User: A tryptophan stands out among the leucines and charged side chains of a helical site on this target, a type II toxin-antitoxin system death-on-curing family toxin from Planctomycetota. I have a 79-residue minibinder for it.

Target: MMRYLTYEELLALHLVLMRDKMQETYYGVLNEGLLQSALARPRQAAHDEAADGLKQAAYLFHGLLMNHGFAQGNKRTAYLALEWFLENNSLGTVAASDEDMIAMCFTAENEKWTVEQIEQWLRGQIRQIKR

Starting binder: MTPPYSVEELSESKREKLLKYVSEKLKEMGLDLDVETLRNYDIVLVQKGKEVSVVIISTRRAKIPAVIKIKDLEEVLRR

In silico complex, binder last:
């Protein structure tokens, strides 16, 4: 059974990220609807196109990265949510370093990568855990 | 929408009461995390109407071992 990130869990992860990063007093949801939309895409893709777990992870990451539902920290939050999704669904771990992940986020956003391009990148980076 | 907040924003008295409640609920779920251990976790409250979701976040790899729903936070903190 697939596990999906809830809005409450997303907000909690974002808060911890922002506090940890800079002693930020700022908490900024710019558009709740865009965040909820991004959170819904994985399950929707599973239903509509029989998307596997890694494709669903790509939908989640793409939505959070590109929709800009937060005022700040969208890239880091998208990566954190991706790691959550992979871990909680036993889909493996991303081999790339944190620095490489941030660079990839900039490239993906600037070049307007599709979900398919993110999926392709993810499949090339994922390391399966045998157990 | 009510912004989420850290358990650390509660008064010491309220924080202790909440952590005791959370520890008891976690034991019922099969997770043996006492109050002292919970102090090492990031604990965030997300309010949705009267209900509060207490999200317990491990500092390692953004893992969420548990979410506890509280229907009446004021009642928990009064005890």
């Amino acid at each position: 059974m697939m596990r999906y990130l809830t809005y409450e869990e997303l907000l909690a992860l974002h808060l911890v990220l922002m506090r940890d990063k800079m002693q930020e007093t700022y908490y900024g949801v710019l558009n709740e609807g865009l965040l909820q939309s991004a959170l819904a895409r994985p399950r929707q893709a599973a239903h509509d196109e029989a998307a596997d777990g890694l494709k669903q992870a790509a939908y989640l990451f793409h939505g959070l990265l590109m929709n800009h539902g937060f005022a700040q920290g969208n890239k880091r939050t998208a990566y954190l949510a991706l790691e959550w999704f992979l871990e909680n669904n036993s889909l493996g771990t991303v081999a790339a370093s944190d620095e490489d992940m941030i660079a990839m986020c900039f490239t993906a956003e600037n070049e307007k990568w599709t979900v398919e391009q993110i999926e392709q990148w993810l499949r090339g980076q994922i390391r399966q855990i045998k157990r | 929408m009510t912004p989420p907040y850290s358990v650390e924003e509660l008064s010491e008295s309220k924080r202790e009461k909440l952590l005791k409640y959370v520890s008891e609920k976690l034991k019922e779920m099969g997770l043996d995390l006492d109050v002292e251990t919970l102090r090492n976790y990031d604990i965030v409250l997300v309010q949705k109407g009267k209900e509060v979701s207490v999200v317990i976040i491990s500092t390692r790899r953004a893992k969420i071992p548990a979410v506890i729903k509280i229907k009446d936070l004021e009642e928990v903190l009064r005890r």

How do they meet?

Model: Every structure and binding effect here is computed, not measured. The binder lays its strands across the target's helix from Glu8 to Arg19, while a binder loop reaches that tryptophan, Trp84, and nearby Glu87. Each candidate carries mutations in the binder and is compared with the parent, the best design so far.

User: What does Thr59Ser do?

Model: It is predicted to bind more tightly and becomes the parent. Neither side chain at this loop position keeps a steady hold on the target. Elsewhere, binder Pro4 leaves target Leu11, and binder Ser6 loses its hydrogen bond to target Arg19, so the contacts do not explain the gain.

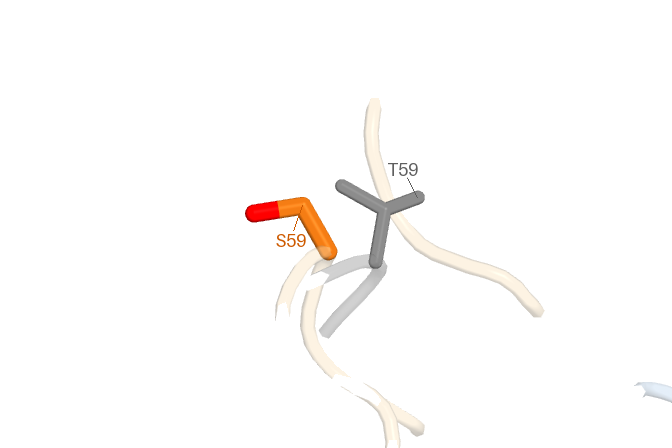
Thr59Ser, with no target residue near enough to draw; close-ups show the old side chain in gray, the new in orange and target residues in blue. In every panel, a dashed line is a polar contact in that particular model; the text goes by what most predictions agree on, which may be fewer bonds.

User: And Ile64Phe?

Model: Predicted binding is much weaker. In the loop, Ile64 nestles against the target's Glu9, Leu13 and Trp84. Phenylalanine keeps Leu13 and Trp84 but loses Glu9, and binder Arg61 comes off target Val16. The broad ring probably fits this spot poorly despite being hydrophobic.

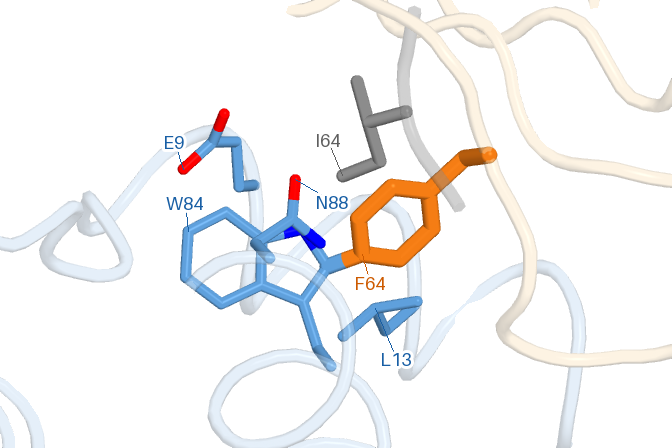
Ile64Phe with target Glu9, Leu13, Trp84 and Asn88.

User: What about Pro4Leu + Asp42Gln?

Model: This candidate is predicted to bind far more weakly. In the parent, Pro4 on the first strand touches target Leu15, and Asp42 on the second touches target Val16. The candidate has no reliable placement on the target, so there are no new contacts to read, and either mutation could be responsible.

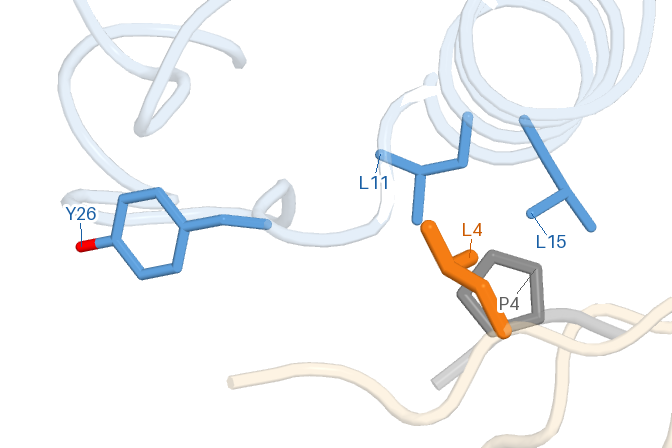
Pro4Leu with target Leu11, Leu15 and Tyr26.

User: How does Asp42Asn + Ala62Met fare?

Model: The pair is predicted to bind more tightly, and both mutations carry forward. Asn42 rests on target Val16 as the aspartate did. In the loop, Ala62 touches target Glu83, whereas Met62 reaches the target's Leu13, Val16, Leu17 and Leu80. Binder Pro4 also regains target Leu11, while binder Arg61 leaves Val16. A long, flexible, nonpolar side chain plausibly suits that hydrophobic patch, though neither mutation is tested alone.

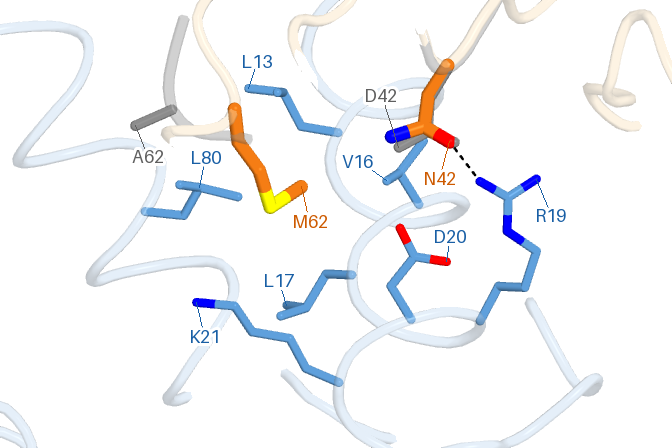
Ala62Met + Asp42Asn, the old binder laid onto the new pose, with target residues including Leu13, Val16, Leu17 and Leu80.

User: What happens with Tyr5Trp + Val44Tyr?

Model: Much weaker binding is predicted. The parent's Tyr5, on the first strand, only grazes target Leu15, while Val44, on the second, sits against target Ala12 and Leu15. The candidate cannot be positioned with confidence. Tyrosine may be too bulky opposite Ala12, but the tryptophan could also be the cause.

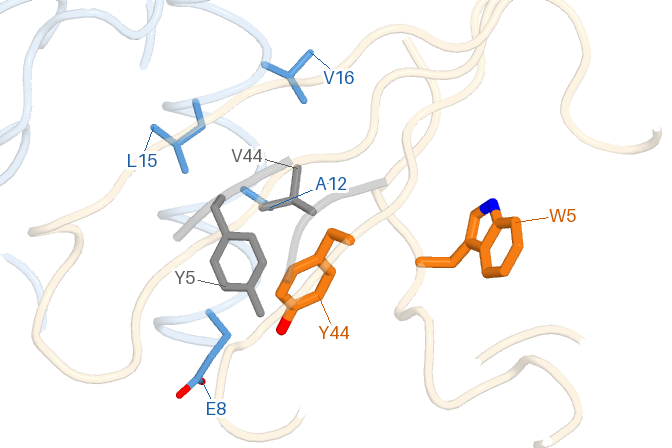
Tyr5Trp + Val44Tyr with target Glu8, Ala12, Leu15 and Val16.

User: What is the effect of Pro4Asn?

Model: Predicted binding is about the same, so the parent stays. Proline's packing against target Leu11 and Leu15 gives way to a hydrogen bond with the Leu11 backbone. Target Lys21 also gains a hydrogen bond from the backbone of binder Ser59 and a contact with binder Met62. These gains may simply offset the lost packing.

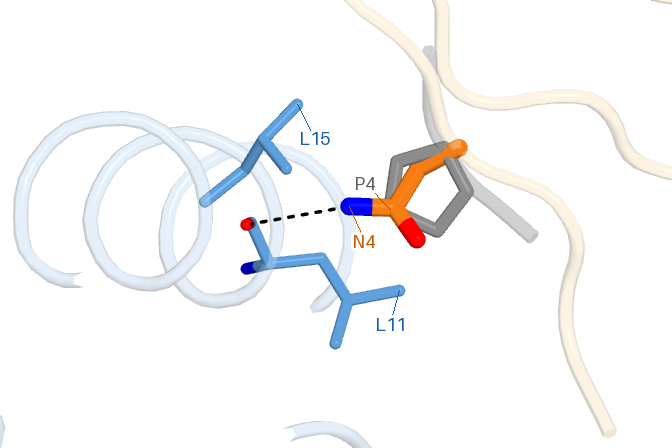
Pro4Asn with target Leu11 and Leu15.

User: And Ile57Thr?

Model: It is predicted to bind much more weakly. From the third strand, Ile57 covers the target's Ala12, Leu13 and Val16, but threonine only brushes Ala12 and Val16. Binder Met1 picks up target Val29 and binder Val46 picks up target Leu11, evidently without making up the loss. A shorter, polar side chain probably leaves this nonpolar surface poorly covered.

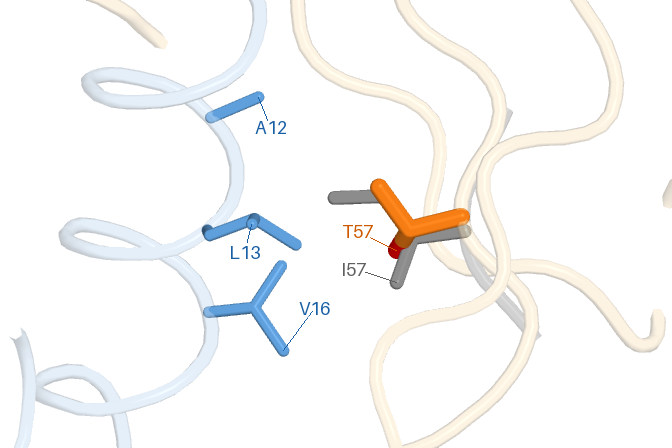
Ile57Thr with target Ala12, Leu13 and Val16.

User: What do Tyr5Ser + Asn42Arg do together?

Model: They are predicted to make the design bind more weakly. Ser5 skims target Leu15 as tyrosine did. Arg42 keeps target Val16 and adds a salt bridge to target Asp20, while binder Ser59 and Met62 engage target Lys21. These added contacts leave the decline unexplained. Tyr5 might support the binder's own fold, but the two mutations cannot be separated.

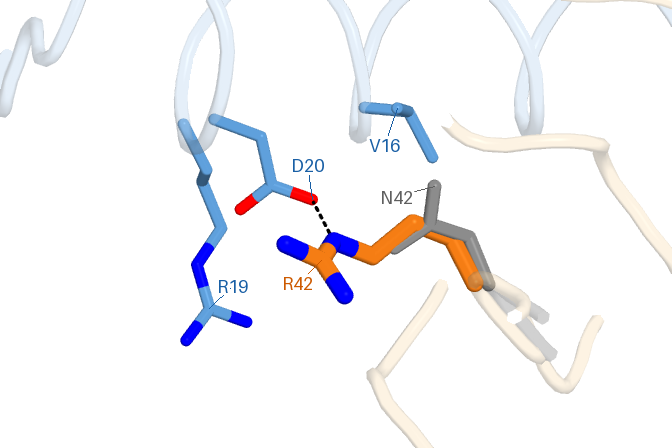
Asn42Arg with target Val16, Arg19 and Asp20.

User: How about Ile64Pro?

Model: The prediction is for far weaker binding. Pro64 gives up the target's Glu9, Leu13 and Trp84 and lies against its Asn88. Binder Pro65 takes over Glu9 and Trp84, and binder Val55 gains target Glu8, but binder Met62 loses target Val16 and binder Lys63 loses its packing on target Glu87. Proline's constrained backbone seems to reshape the loop and displace its neighbors.

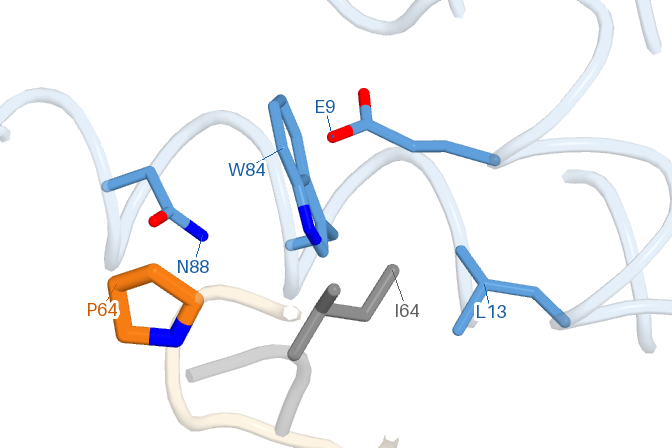
Ile64Pro with target Glu9, Leu13, Trp84 and Asn88.

User: What does Ile64Phe do in the current parent?

Model: Here too it is predicted to bind much more weakly. This time the ring loses target Glu9, Leu13 and Trp84 altogether and only grazes Asn88, while binder Pro4 slips off target Leu11. A large loss in both backgrounds suggests that the ring is a poor match for the space.

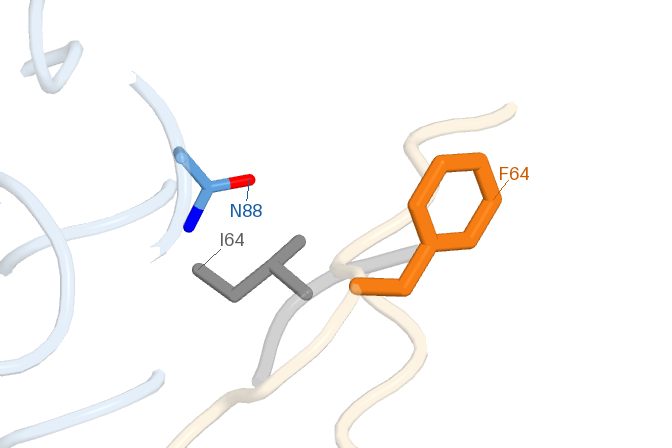
Ile64Phe, the old binder laid onto the new pose, with target Asn88.

User: And Ile64Leu?

Model: This one is predicted to bind more weakly, though the drop is smaller than with phenylalanine or proline. Leucine holds target Glu9 and Trp84 but misses Leu13. It has isoleucine's size and branches one carbon farther out, so shape appears to matter as well as hydrophobicity.

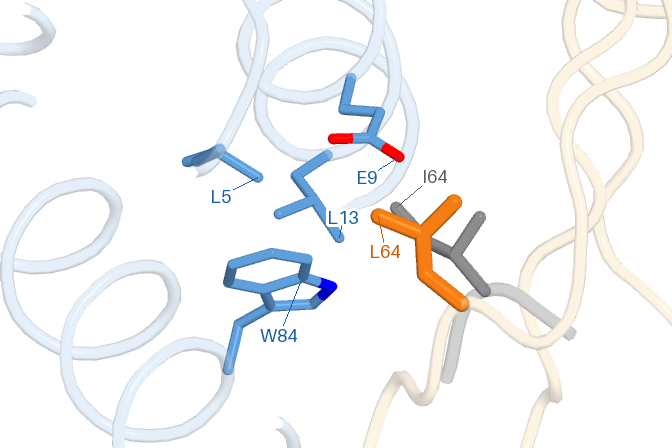
Ile64Leu with target Leu5, Glu9, Leu13 and Trp84.

User: What comes of Ile64Thr + Val67Leu?

Model: Weaker binding is predicted. Thr64 loses target Glu9 and Leu13 and makes only glancing contact with Trp84 and Asn88. On the fourth strand, Leu67 meets target Glu9 just as valine did, while binder Pro4 loses target Leu11. The smaller, polar threonine is the likelier cause, although it is not isolated.

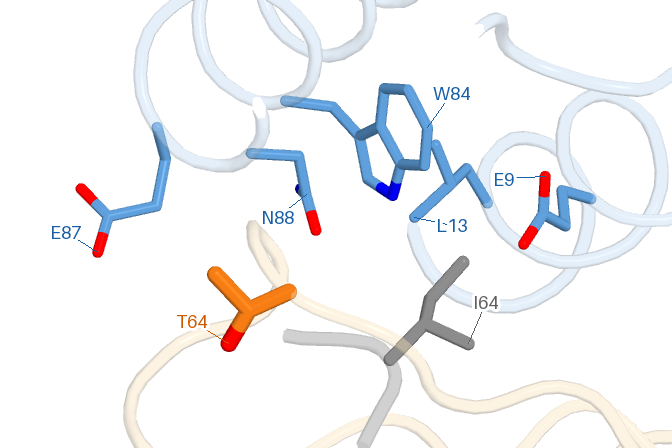
Ile64Thr with target Glu9, Leu13, Trp84, Glu87 and Asn88.

User: What about Pro3Phe?

Model: The candidate is predicted to bind more tightly and becomes the parent. Neither proline nor phenylalanine at this first-strand position touches the target steadily, but binder Thr2 now rests against target Tyr7. The effect may be indirect, with the loss of proline letting the start of the chain settle differently.

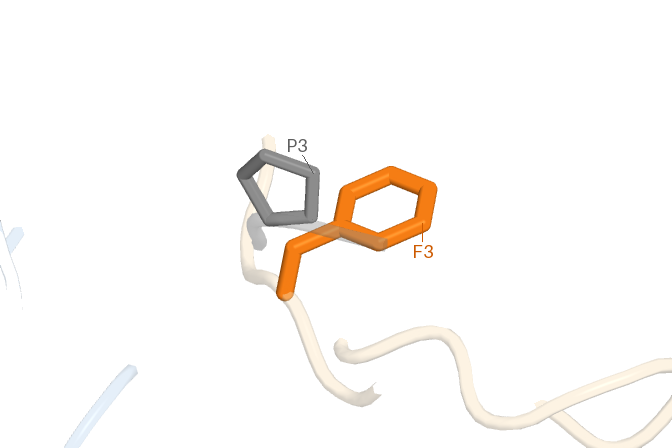
Pro3Phe, with no target residue near enough to draw.

User: How does Val44Ile compare?

Model: It is predicted to bind about as tightly as the parent and is not kept. Isoleucine retains target Ala12 and Leu15 and extends to Val16. There seems to be room for the extra carbon, but little reward for it.

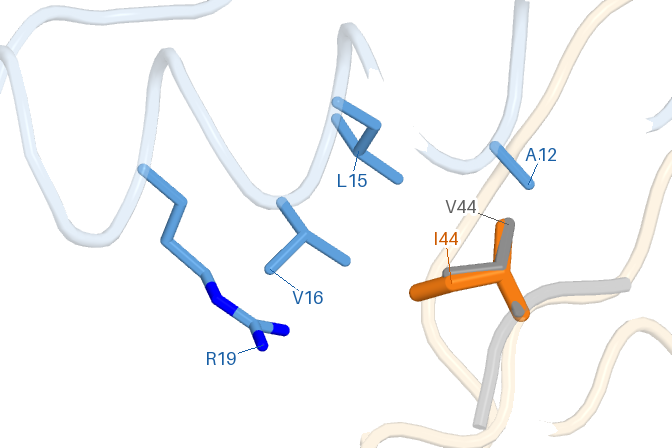
Val44Ile with target Ala12, Leu15, Val16 and Arg19.

User: And Lys63Arg?

Model: Predicted binding is essentially unchanged, so lysine stays. Both side chains reach from the loop to lie against target Glu87 and form a salt bridge with it. Either long, positive residue appears to serve.

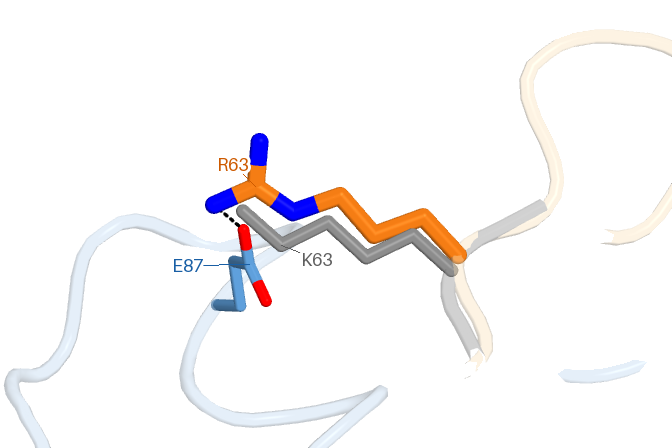
Lys63Arg with target Glu87.

User: What does Pro4Ala do?

Model: It makes no clear difference to predicted binding, and proline stays. Alanine only just reaches target Leu11 and Leu15, where proline makes fuller contact. Together with Pro4Asn, this suggests that the packing here contributes little.

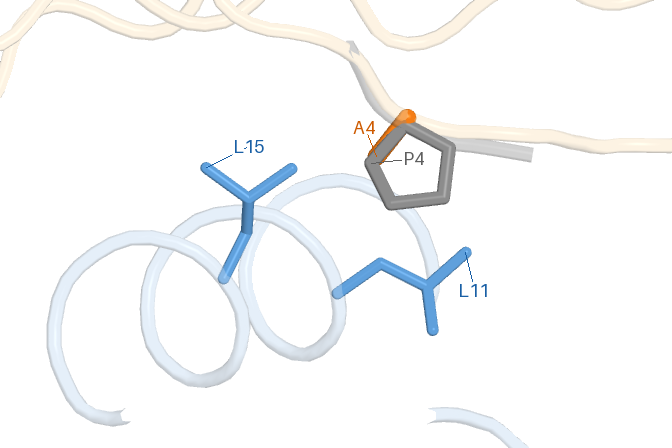
Pro4Ala with target Leu11 and Leu15.

User: What about Ser59Trp?

Model: Predicted binding stays level, and serine is retained. Ser59 grazes target Lys21, whereas Trp59 leans on target Asp20 and makes a backbone hydrogen bond to Lys21. A large ring probably gains little against this charged edge of the site.

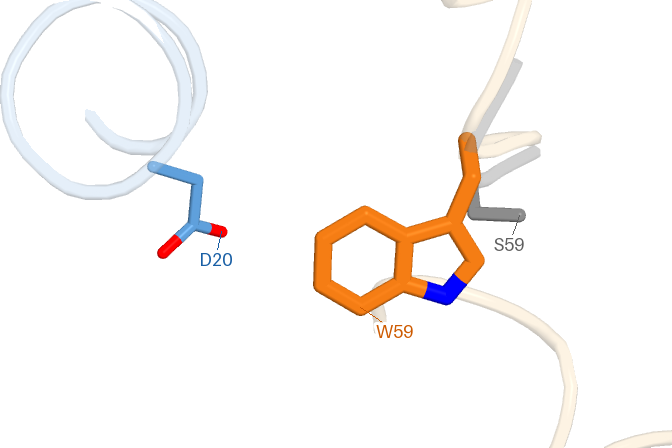
Ser59Trp with target Asp20.

User: Which design is best overall?

Model: The one carrying Pro3Phe + Asp42Asn + Thr59Ser + Ala62Met. It is predicted to bind far more tightly than the starting binder, with a confidently modelled interface.

Final binder: MTFPYSVEELSESKREKLLKYVSEKLKEMGLDLDVETLRNYNIVLVQKGKEVSVVIISSRRMKIPAVIKIKDLEEVLRR

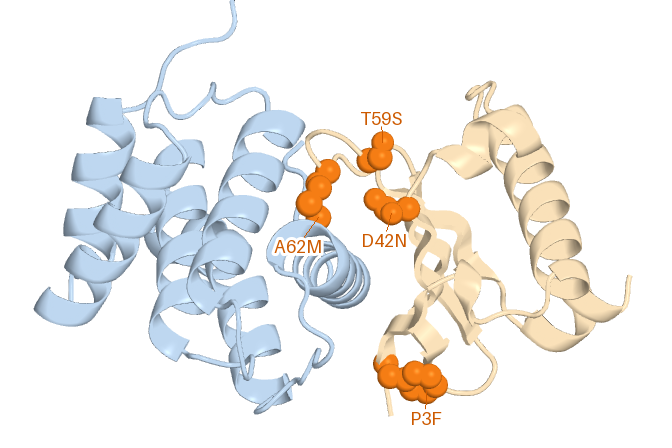
The final complex, with the target in pale blue, the binder in pale orange and the side chains that differ from the start as orange spheres.

User: So what does this target want from a binder?

Model: The predictions favor closely fitted, nonpolar aliphatic side chains around the target's Leu13. The clearest cases are binder Ile57, over target Ala12, Leu13 and Val16, and binder Ile64, against target Glu9, Leu13 and Trp84. Binder Met62 extends that cover to target Leu17 and Leu80, although its gain comes paired with Asn42. Valine or isoleucine suits position 44, opposite target Ala12 and Leu15.

At the rim, lysine or arginine at binder position 63 pairs with target Glu87, and the final model has a salt bridge from the binder's own Glu9 to target Arg19. Binder position 4 tolerates asparagine or alanine. Phe3 and Ser59 are favored despite having little direct contact.

The predictions argue against threonine at binder position 57 and against phenylalanine, proline or even leucine at 64. Threonine at 64, tyrosine at 44 and glutamine or arginine at 42 are suspect, but appear only alongside other mutations. Added contacts around the target's Asp20 and Lys21 do not by themselves signal tighter predicted binding.